# Mutating a minibinder against S-adenosylmethionine tRNA ribosyltransferase

A proline sat in a loop of the target, S-adenosylmethionine tRNA ribosyltransferase, directly after a glycine. Its rigid ring offered a small nonpolar surface in a site otherwise rich in arginines and polar groups. A helical minibinder of 65 residues was modelled against this site. Nothing here was measured: all structures and outcomes were computed predictions.

Target sequence: MTETDRQLARRLERVIVDLLERRAATASICPSDAAREAYEGDGEGWRDLMEPARRAAWRLVAAGEVEVTQAGRPVTEDEVHGPVRIRRARR

Starting binder sequence: MPRTLENAYEDALYAYPELEELIEALARELEPGFEEAAEAGDDEAEDRLVDEFQRRLFRYLRENA

This is the structural model for those sequences.
């Protein structure tokens, strides 16, 4: 992993946390919310950040900061297929 | 298209690019509900609608696997 890749990962993690902090404690966001927020250009380049955003979400799960869900139910990285949502970890 | 619906659509398409026509149809079916929730500023209703979008997508996949 390059230094630029590490910087992007840290930025996406911060973006995810910040977006969730601006929402109610039970609210969720999509990975595309984070990708669009982190992207610093015009057009559709934000799509290139989709995979990094999903990876950042799973790192935050491992850190105990968020949960990843599908249709409102928590899922794990090794069983997941399809679109996901991200929410604050339950306390 | 309300932003929250657009994101649900884009995340689904990212995961299943081969299902674009289905995902578009789901978005059209749910759009009136998303428009109503967005107009009311009802973030919780929008969250429930994204979950419903995903639930319908996963149901289709189970039934057509």
């Amino acid at each position: 992993m390059t230094e630029t890749d590490r910087q992007l990962a840290r930025r996406l993690e911060r973006v995810i946390v910040d977006l969730l902090e601006r929402r109610a404690a039970t609210a969720s966001i999509c990975p595309s919310d984070a990708a669009r927020e982190a992207y610093e250009g015009d057009g559709e380049g934000w799509r290139d950040l989709m995979e990094p955003a999903r990876r950042a979400a799973w790192r935050l799960v491992a850190a105990g900061e968020v949960e990843v869900t599908q249709a409102g139910r928590p899922v794990t990285e090794d069983e997941v297929h399809g679109p996901v949502r991200i929410r604050r970890a339950r306390r | 298209m309300p932003r929250t619906l657009e994101n649900a659509y884009e995340d689904a398409l990212y995961a299943y690019p081969e299902l674009e026509e289905l995902i578009e149809a789901l978005a059209r079916e749910l759009e009136p509900g998303f428009e109503e929730a967005a107009e009311a500023g009802d973030d919780e209703a929008e969250d429930r609608l994204v979950d419903e979008f995903q639930r319908r997508l996963f149901r289709y996949l189970r039934e057509n696997a």

The proline was the target's Pro83, and the binder met it with Tyr16, from a loop, and with side chains of helix 3. The binder's helix 1 ran past the target's Ser32, Asp33 and Arg36 toward Met50 and Arg54. Each trial made one mutation in the template, meaning the best design up to that point.

## Trial 1: threonine in place of Tyr14

Threonine in place of Tyr14 was predicted to weaken binding greatly, and the template was kept. From helix 1, the tyrosine had rested against the target's Met50 and Arg54. Threonine reached only Met50, and the binder's Asp11 also lost its packing against the target's Ser32. A short, branched side chain probably could not span the surface that the ring had covered.

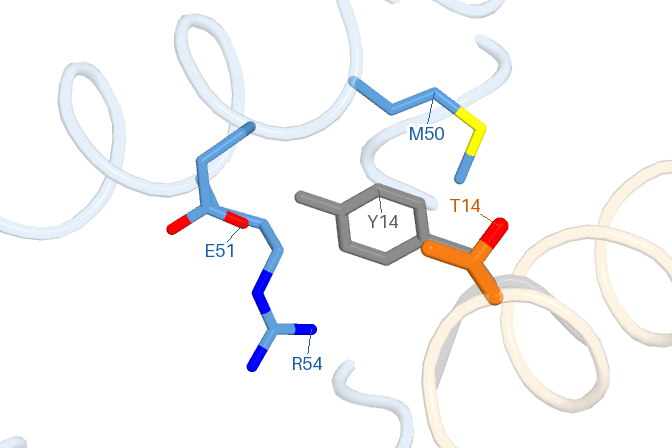
Threonine in place of Tyr14 near the target's Met50, Glu51 and Arg54, with the old side chain gray, the new one orange and target residues blue. The close-ups each come from a single predicted structure, whose polar contacts are dashed; the text counts only contacts that most of the models share.

## Trial 2: lysine in place of Glu6

Taken alone, lysine in place of Glu6 gave a binder expected to hold the target less tightly, so it was dropped. The helix 1 glutamate had formed a salt bridge with the target's Arg36, whereas lysine put a positive charge beside that arginine. Repulsion was the likely cost. The binder's Asn7 also lost a hydrogen bond to the target's Ser32, although its Arg55 gained contact with the target's Ala71.

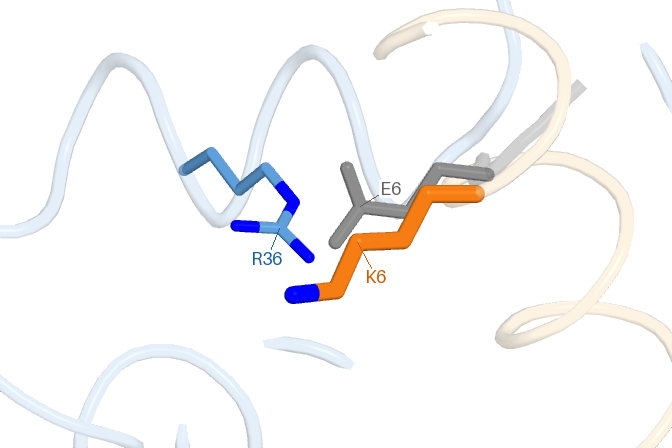
Lysine in place of Glu6, beside the target's Arg36.

## Trial 3: tryptophan in place of Tyr14

Bearing tryptophan in place of Tyr14, the binder was predicted to bind about as strongly as before, and tyrosine stayed. The larger ring kept the target's Met50 and Arg54 and added Glu51, while the binder's Asn7 lost its packing against the target's Ser32. Read alongside threonine, this suggested that an aromatic ring reaching Arg54 was useful, but that further bulk added little.

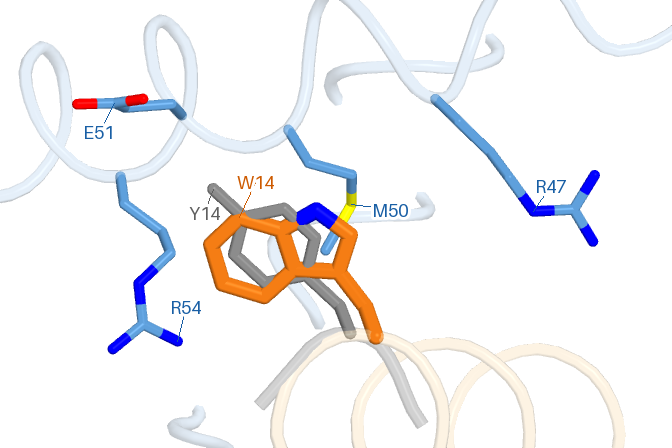
Tryptophan in place of Tyr14, with the target's Arg47, Met50, Glu51 and Arg54.

## Trial 4: leucine in place of Phe58

Introduced into the template, leucine in place of Phe58 produced a predicted gain in binding and was carried forward. On helix 3, phenylalanine had touched the target's Gln70 and Pro83, while leucine touched only Gln70. The contacts alone did not explain the gain. A smaller nonpolar side chain may simply have fitted more easily against the target's loops.

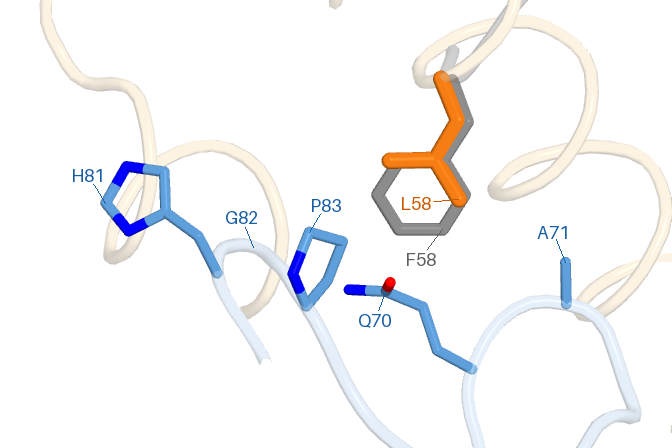
Leucine in place of Phe58, near the target's Gln70, His81 and Pro83.

## Trial 5: tyrosine in place of Glu39

Modelled against the target, the variant with tyrosine in place of Glu39 showed essentially no change in affinity and was not adopted. Neither residue made lasting contact with the target from this helix 2 position, which probably explained the indifference. Elsewhere, the binder's Ala15 picked up contact with the target's Pro83.

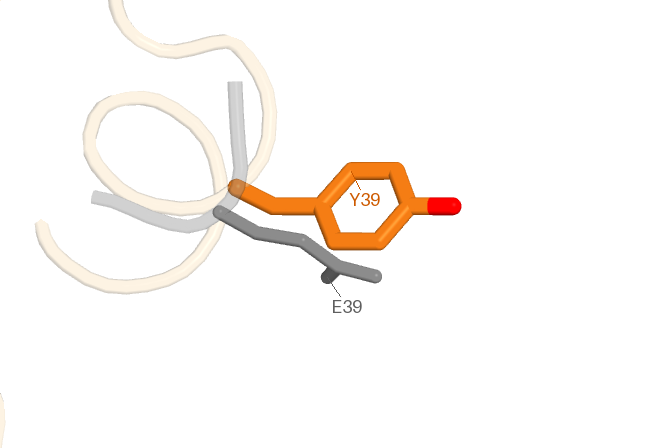
Tyrosine in place of Glu39, with no target residue close enough to be drawn.

## Trial 6: methionine in place of Glu6

The variant with methionine in place of Glu6 showed roughly unchanged predicted binding, so glutamate remained. Methionine only grazed the target's Arg36, and the salt bridge was gone. The binder's Arg3 also left that arginine, and its Asn7 lost a backbone hydrogen bond to the target's Ser32. Either the bridge mattered little or relief of repulsion between the arginines offset its loss. Position 6 seemed to tolerate a neutral side chain better than a positive one.

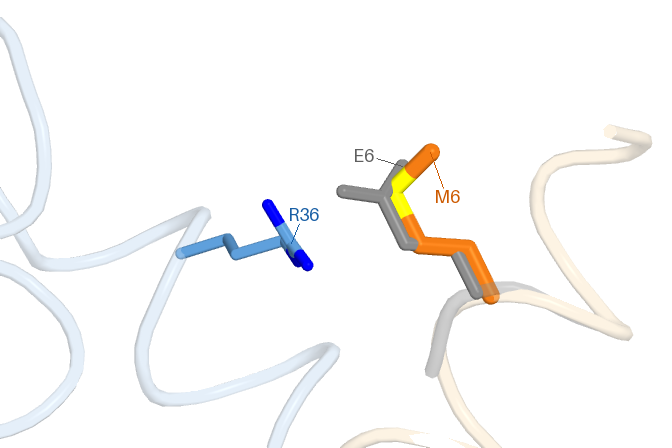
Methionine in place of Glu6, beside the target's Arg36.

## Trial 7: histidine in place of Leu58

Histidine in place of Leu58 was predicted to weaken binding sharply, and leucine was retained. Where leucine had leaned on the target's Gln70, histidine only brushed Gln70 and His81. The binder's Gln54 also lost its packing against the target's Ala71, and its Asn7 lost a hydrogen bond to the target's Ser32. A polar ring apparently suited this spot less well than either leucine or phenylalanine.

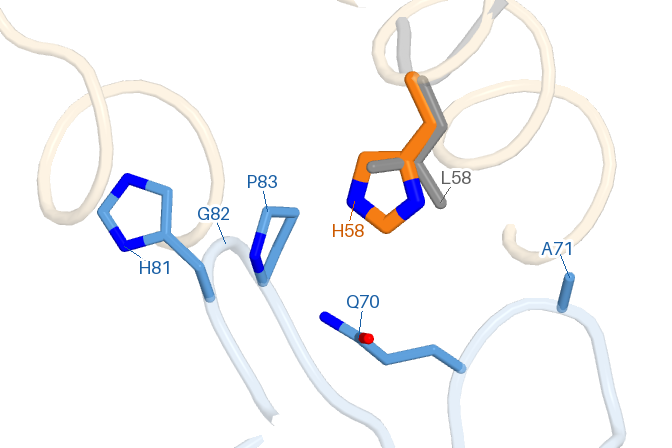
Histidine in place of Leu58, near the target's Gln70, Ala71 and His81.

## Trial 8: alanine in place of Val50

On its own, alanine in place of Val50 was expected to leave binding about as tight as the template's, and valine stayed. Both residues touched the target's Arg85 from helix 3. Around them, the binder's Asp51 gained a salt bridge to that arginine, while its Asn7 loosened its hold on the target's Ser32. These and other small shifts may have cancelled out.

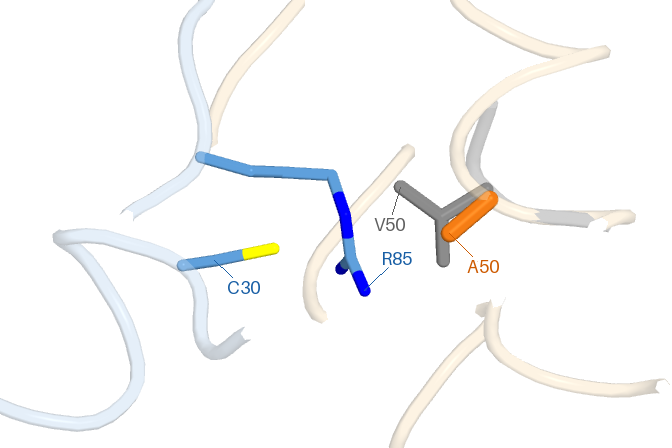
Alanine in place of Val50, with the target's Cys30 and Arg85.

## Trial 9: isoleucine in place of Ala8

With isoleucine in place of Ala8, the binder was predicted to bind far less strongly, and the mutation was discarded. The helix 1 alanine had made only glancing contact with the target's Cys30. The mutant could not be placed reliably on the target, so its contacts were unknown. Crowding was a plausible cause, since a residue that touches little can still occupy a space with no room to spare.

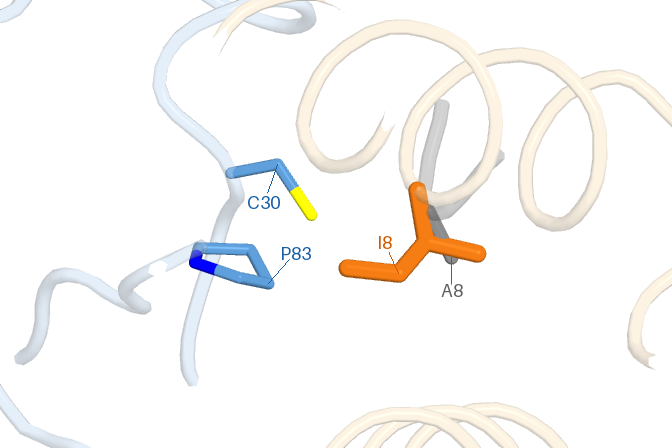
Isoleucine in place of Ala8, with the target's Cys30 and Pro83.

## Trial 10: glutamate in place of Asp47

Placed in the template, glutamate in place of Asp47 produced a large loss in computed binding and was rejected. From helix 3, aspartate had hydrogen bonded to the backbone of the target's Ser28 and formed a salt bridge with its Arg85. Glutamate kept the hydrogen bond and touched the target's Ala27, but lost the bridge. Its extra methylene probably carried the charge out of the position that served both partners.

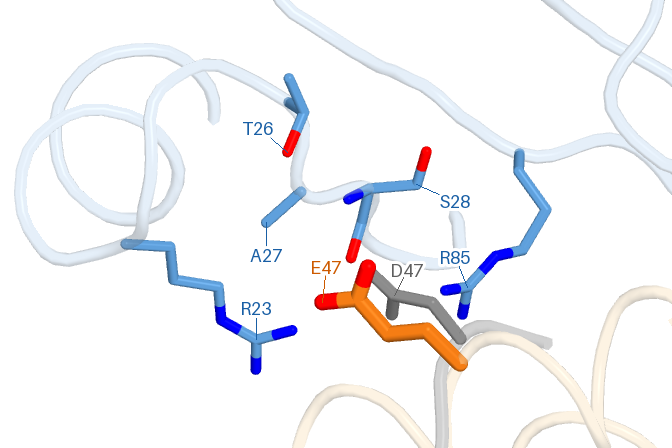
Glutamate in place of Asp47, near the target's Ala27, Ser28 and Arg85.

## Trial 11: isoleucine in place of Asp11

Assessed against the target, the variant with isoleucine in place of Asp11 suffered a large predicted loss in affinity, leaving the template unchanged. This helix 1 aspartate had hydrogen bonded to both the backbone and the side chain of the target's Ser32. No trustworthy arrangement of the mutant complex emerged. Isoleucine's side chain cannot form hydrogen bonds, so the mutation probably removed a polar anchor.

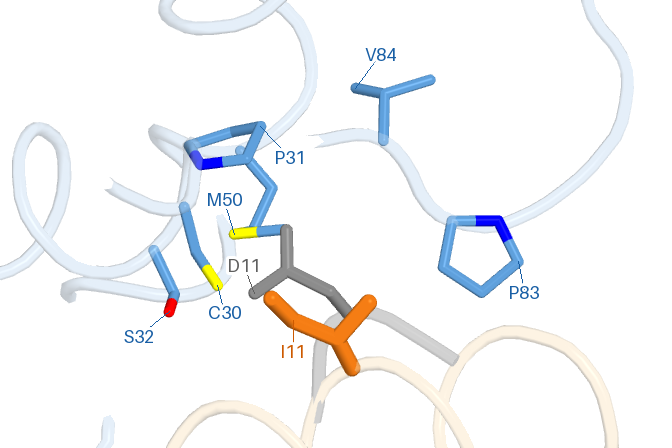
Isoleucine in place of Asp11, with the target's Cys30, Pro31, Ser32 and Met50.

## Trial 12: glutamine in place of Ala15

The variant with glutamine in place of Ala15 showed much poorer predicted binding and was set aside. At the end of helix 1, alanine had sat against the target's Gly82. Glutamine reached Pro83 as well, but the binder's Tyr14 and Glu6 lost their packing against the target's Arg54 and Arg36, respectively. The longer side chain may have nudged the helix out of place.

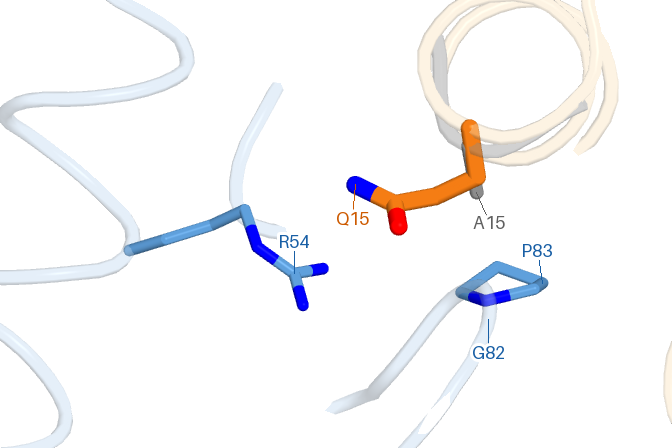
Glutamine in place of Ala15, near the target's Arg54, Gly82 and Pro83.

## Trial 13: tryptophan in place of Arg3

Tryptophan in place of Arg3 was predicted to strengthen binding, and this variant became the template. Near the start of helix 1, the arginine had lain against the target's Arg36 despite their like charges. Tryptophan kept that contact and added a hydrogen bond to the target's Asp33, while the binder's Asp51 gained contact with the target's Gly72. The indole probably helped by removing repulsion while offering a flat face and a hydrogen bond donor.

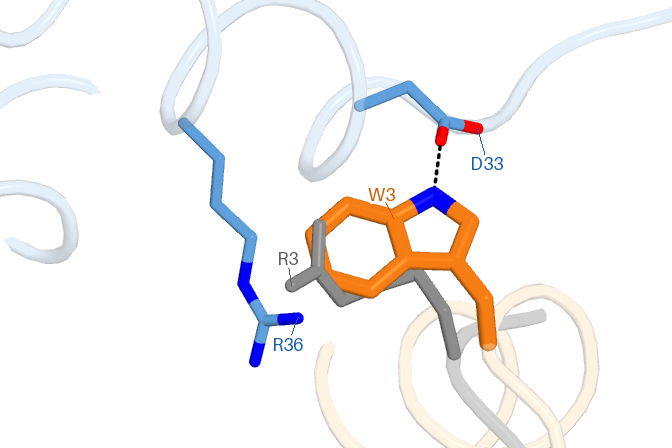
Tryptophan in place of Arg3, beside the target's Asp33 and Arg36.

## Trial 14: glutamate in place of Trp3

Taken by itself, glutamate in place of Trp3 was expected to loosen binding, so tryptophan stayed. An acid might have seemed a natural partner for the target's Arg36, but it ended up near the target's Asp33, and both of tryptophan's contacts vanished. With opposite charges side by side on the target, a binder residue of either sign apparently met a repulsive neighbor.

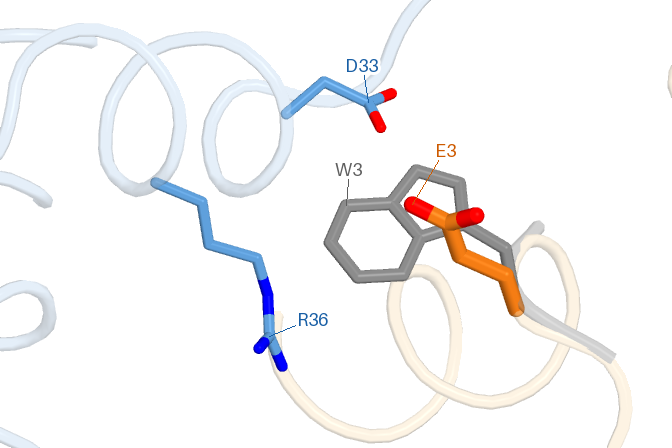
Glutamate in place of Trp3, beside the target's Asp33 and Arg36.

## Trial 15: glutamate in place of Gln54

Carrying glutamate in place of Gln54, the binder was predicted to bind much less strongly, and glutamine was kept. Both helix 3 residues hydrogen bonded to the backbone of the target's Ala71 and lay against Ala71 and Pro83. The binder's Asp51 traded packing against the target's Gly72 for a salt bridge with the target's Arg85. These contacts did not explain so large a loss, though partly burying a charge may have been costly.

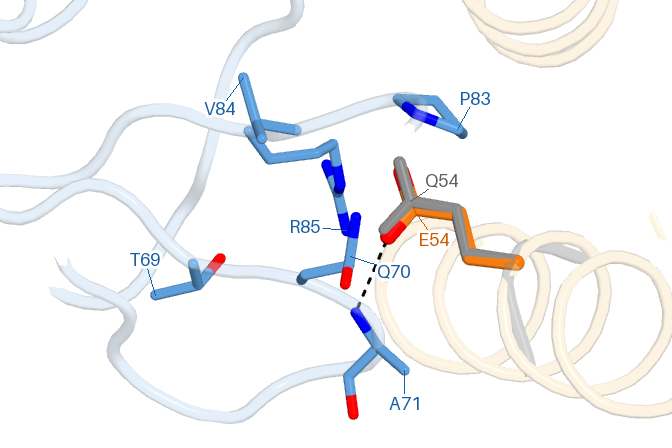
Glutamate in place of Gln54, with the target's Ala71, Pro83 and Arg85.

## Trial 16: glutamine in place of Tyr16

Introduced into the template, glutamine in place of Tyr16 caused a steep predicted loss in binding and was not kept. The loop tyrosine had covered the target's Gly82 and Pro83, but glutamine met only Gly82. Helix 1 contacts also changed, with the binder's Trp3 losing its hydrogen bond to the target's Asp33. Aromatic rings stack well on proline, and a flexible amide was probably a poor substitute.

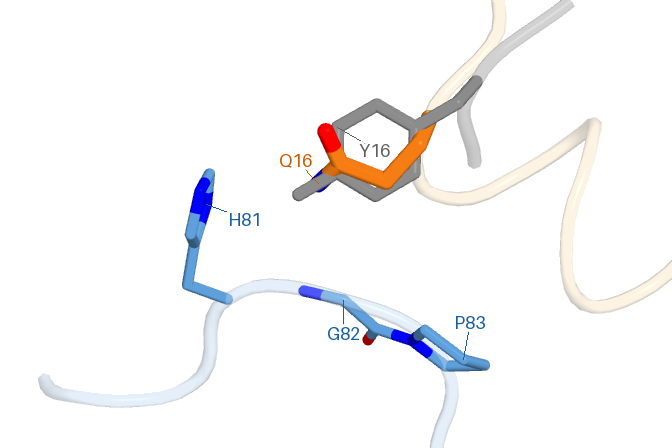
Glutamine in place of Tyr16, near the target's His81, Gly82 and Pro83.

## Trial 17: serine in place of Asp51

Modelled against the target, the variant with serine in place of Asp51 lost affinity, and aspartate remained. On helix 3, aspartate had touched the target's Ala71 and Gly72 and hydrogen bonded to the Gly72 backbone. Serine kept the bond and the Ala71 contact but no longer nestled against Gly72, and the binder's Glu6 lost its packing against the target's Arg36. Shorter reach or the missing charge could have been responsible.

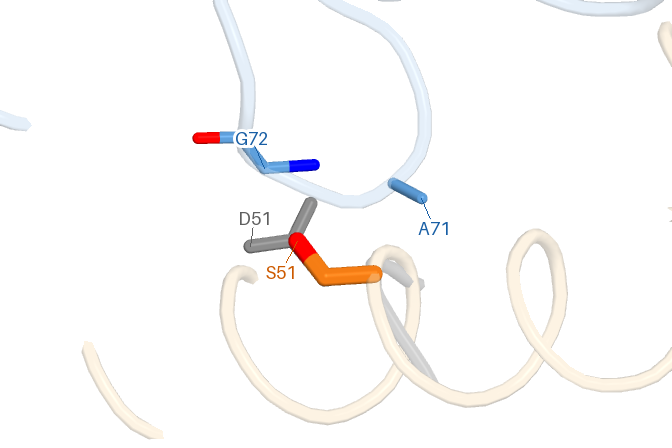
Serine in place of Asp51, beside the target's Ala71 and Gly72.

## The resulting design

The best design carried leucine in place of Phe58 and tryptophan in place of Arg3. It was predicted to bind far better than the starting binder, and its interface was modelled with confidence.

Final binder sequence: MPWTLENAYEDALYAYPELEELIEALARELEPGFEEAAEAGDDEAEDRLVDEFQRRLLRYLRENA

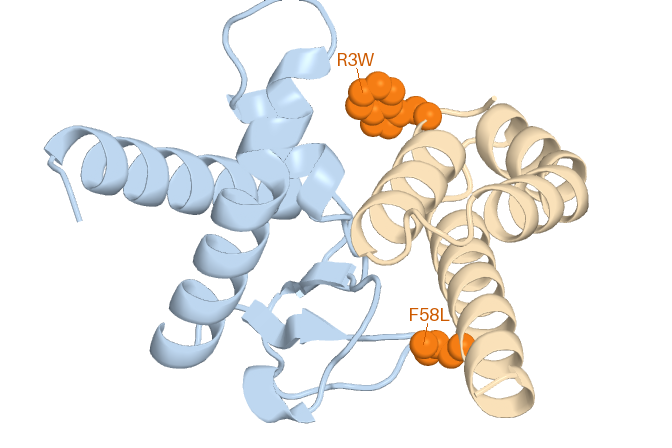
The whole final complex, with the target pale blue, the binder pale orange and the binder's changed side chains, Trp3 and Leu58, as orange spheres.

## What this target wanted from a binder

Along helix 1, the predictions favored a polar center flanked by aromatic rings. The binder's Asn7, never itself mutated, and Asp11 hydrogen bonded to the target's Ser32. Tryptophan at position 3 suited the target's Asp33 and Arg36, while tyrosine or tryptophan at position 14 covered the target's Met50 and Arg54. Alanine was preferred at positions 8 and 15, probably for its small size.

Around the target's Pro83, the predictions favored an aromatic ring at binder position 16, a neutral amide at 54 and leucine at 58. Aspartate was preferred at 47, where it reached the target's Ser28 and Arg85, and at 51, against the target's Gly72. Binder positions 6, 39 and 50 each tolerated an uncharged replacement.

The predictions argued against a positive charge at binder position 6, either charge at 3, an acid at 54, histidine at 58 and a nonpolar residue at 11. They also disfavored added bulk at 8 or 15, the loss of a ring at 14 or 16, and even one extra methylene at 47.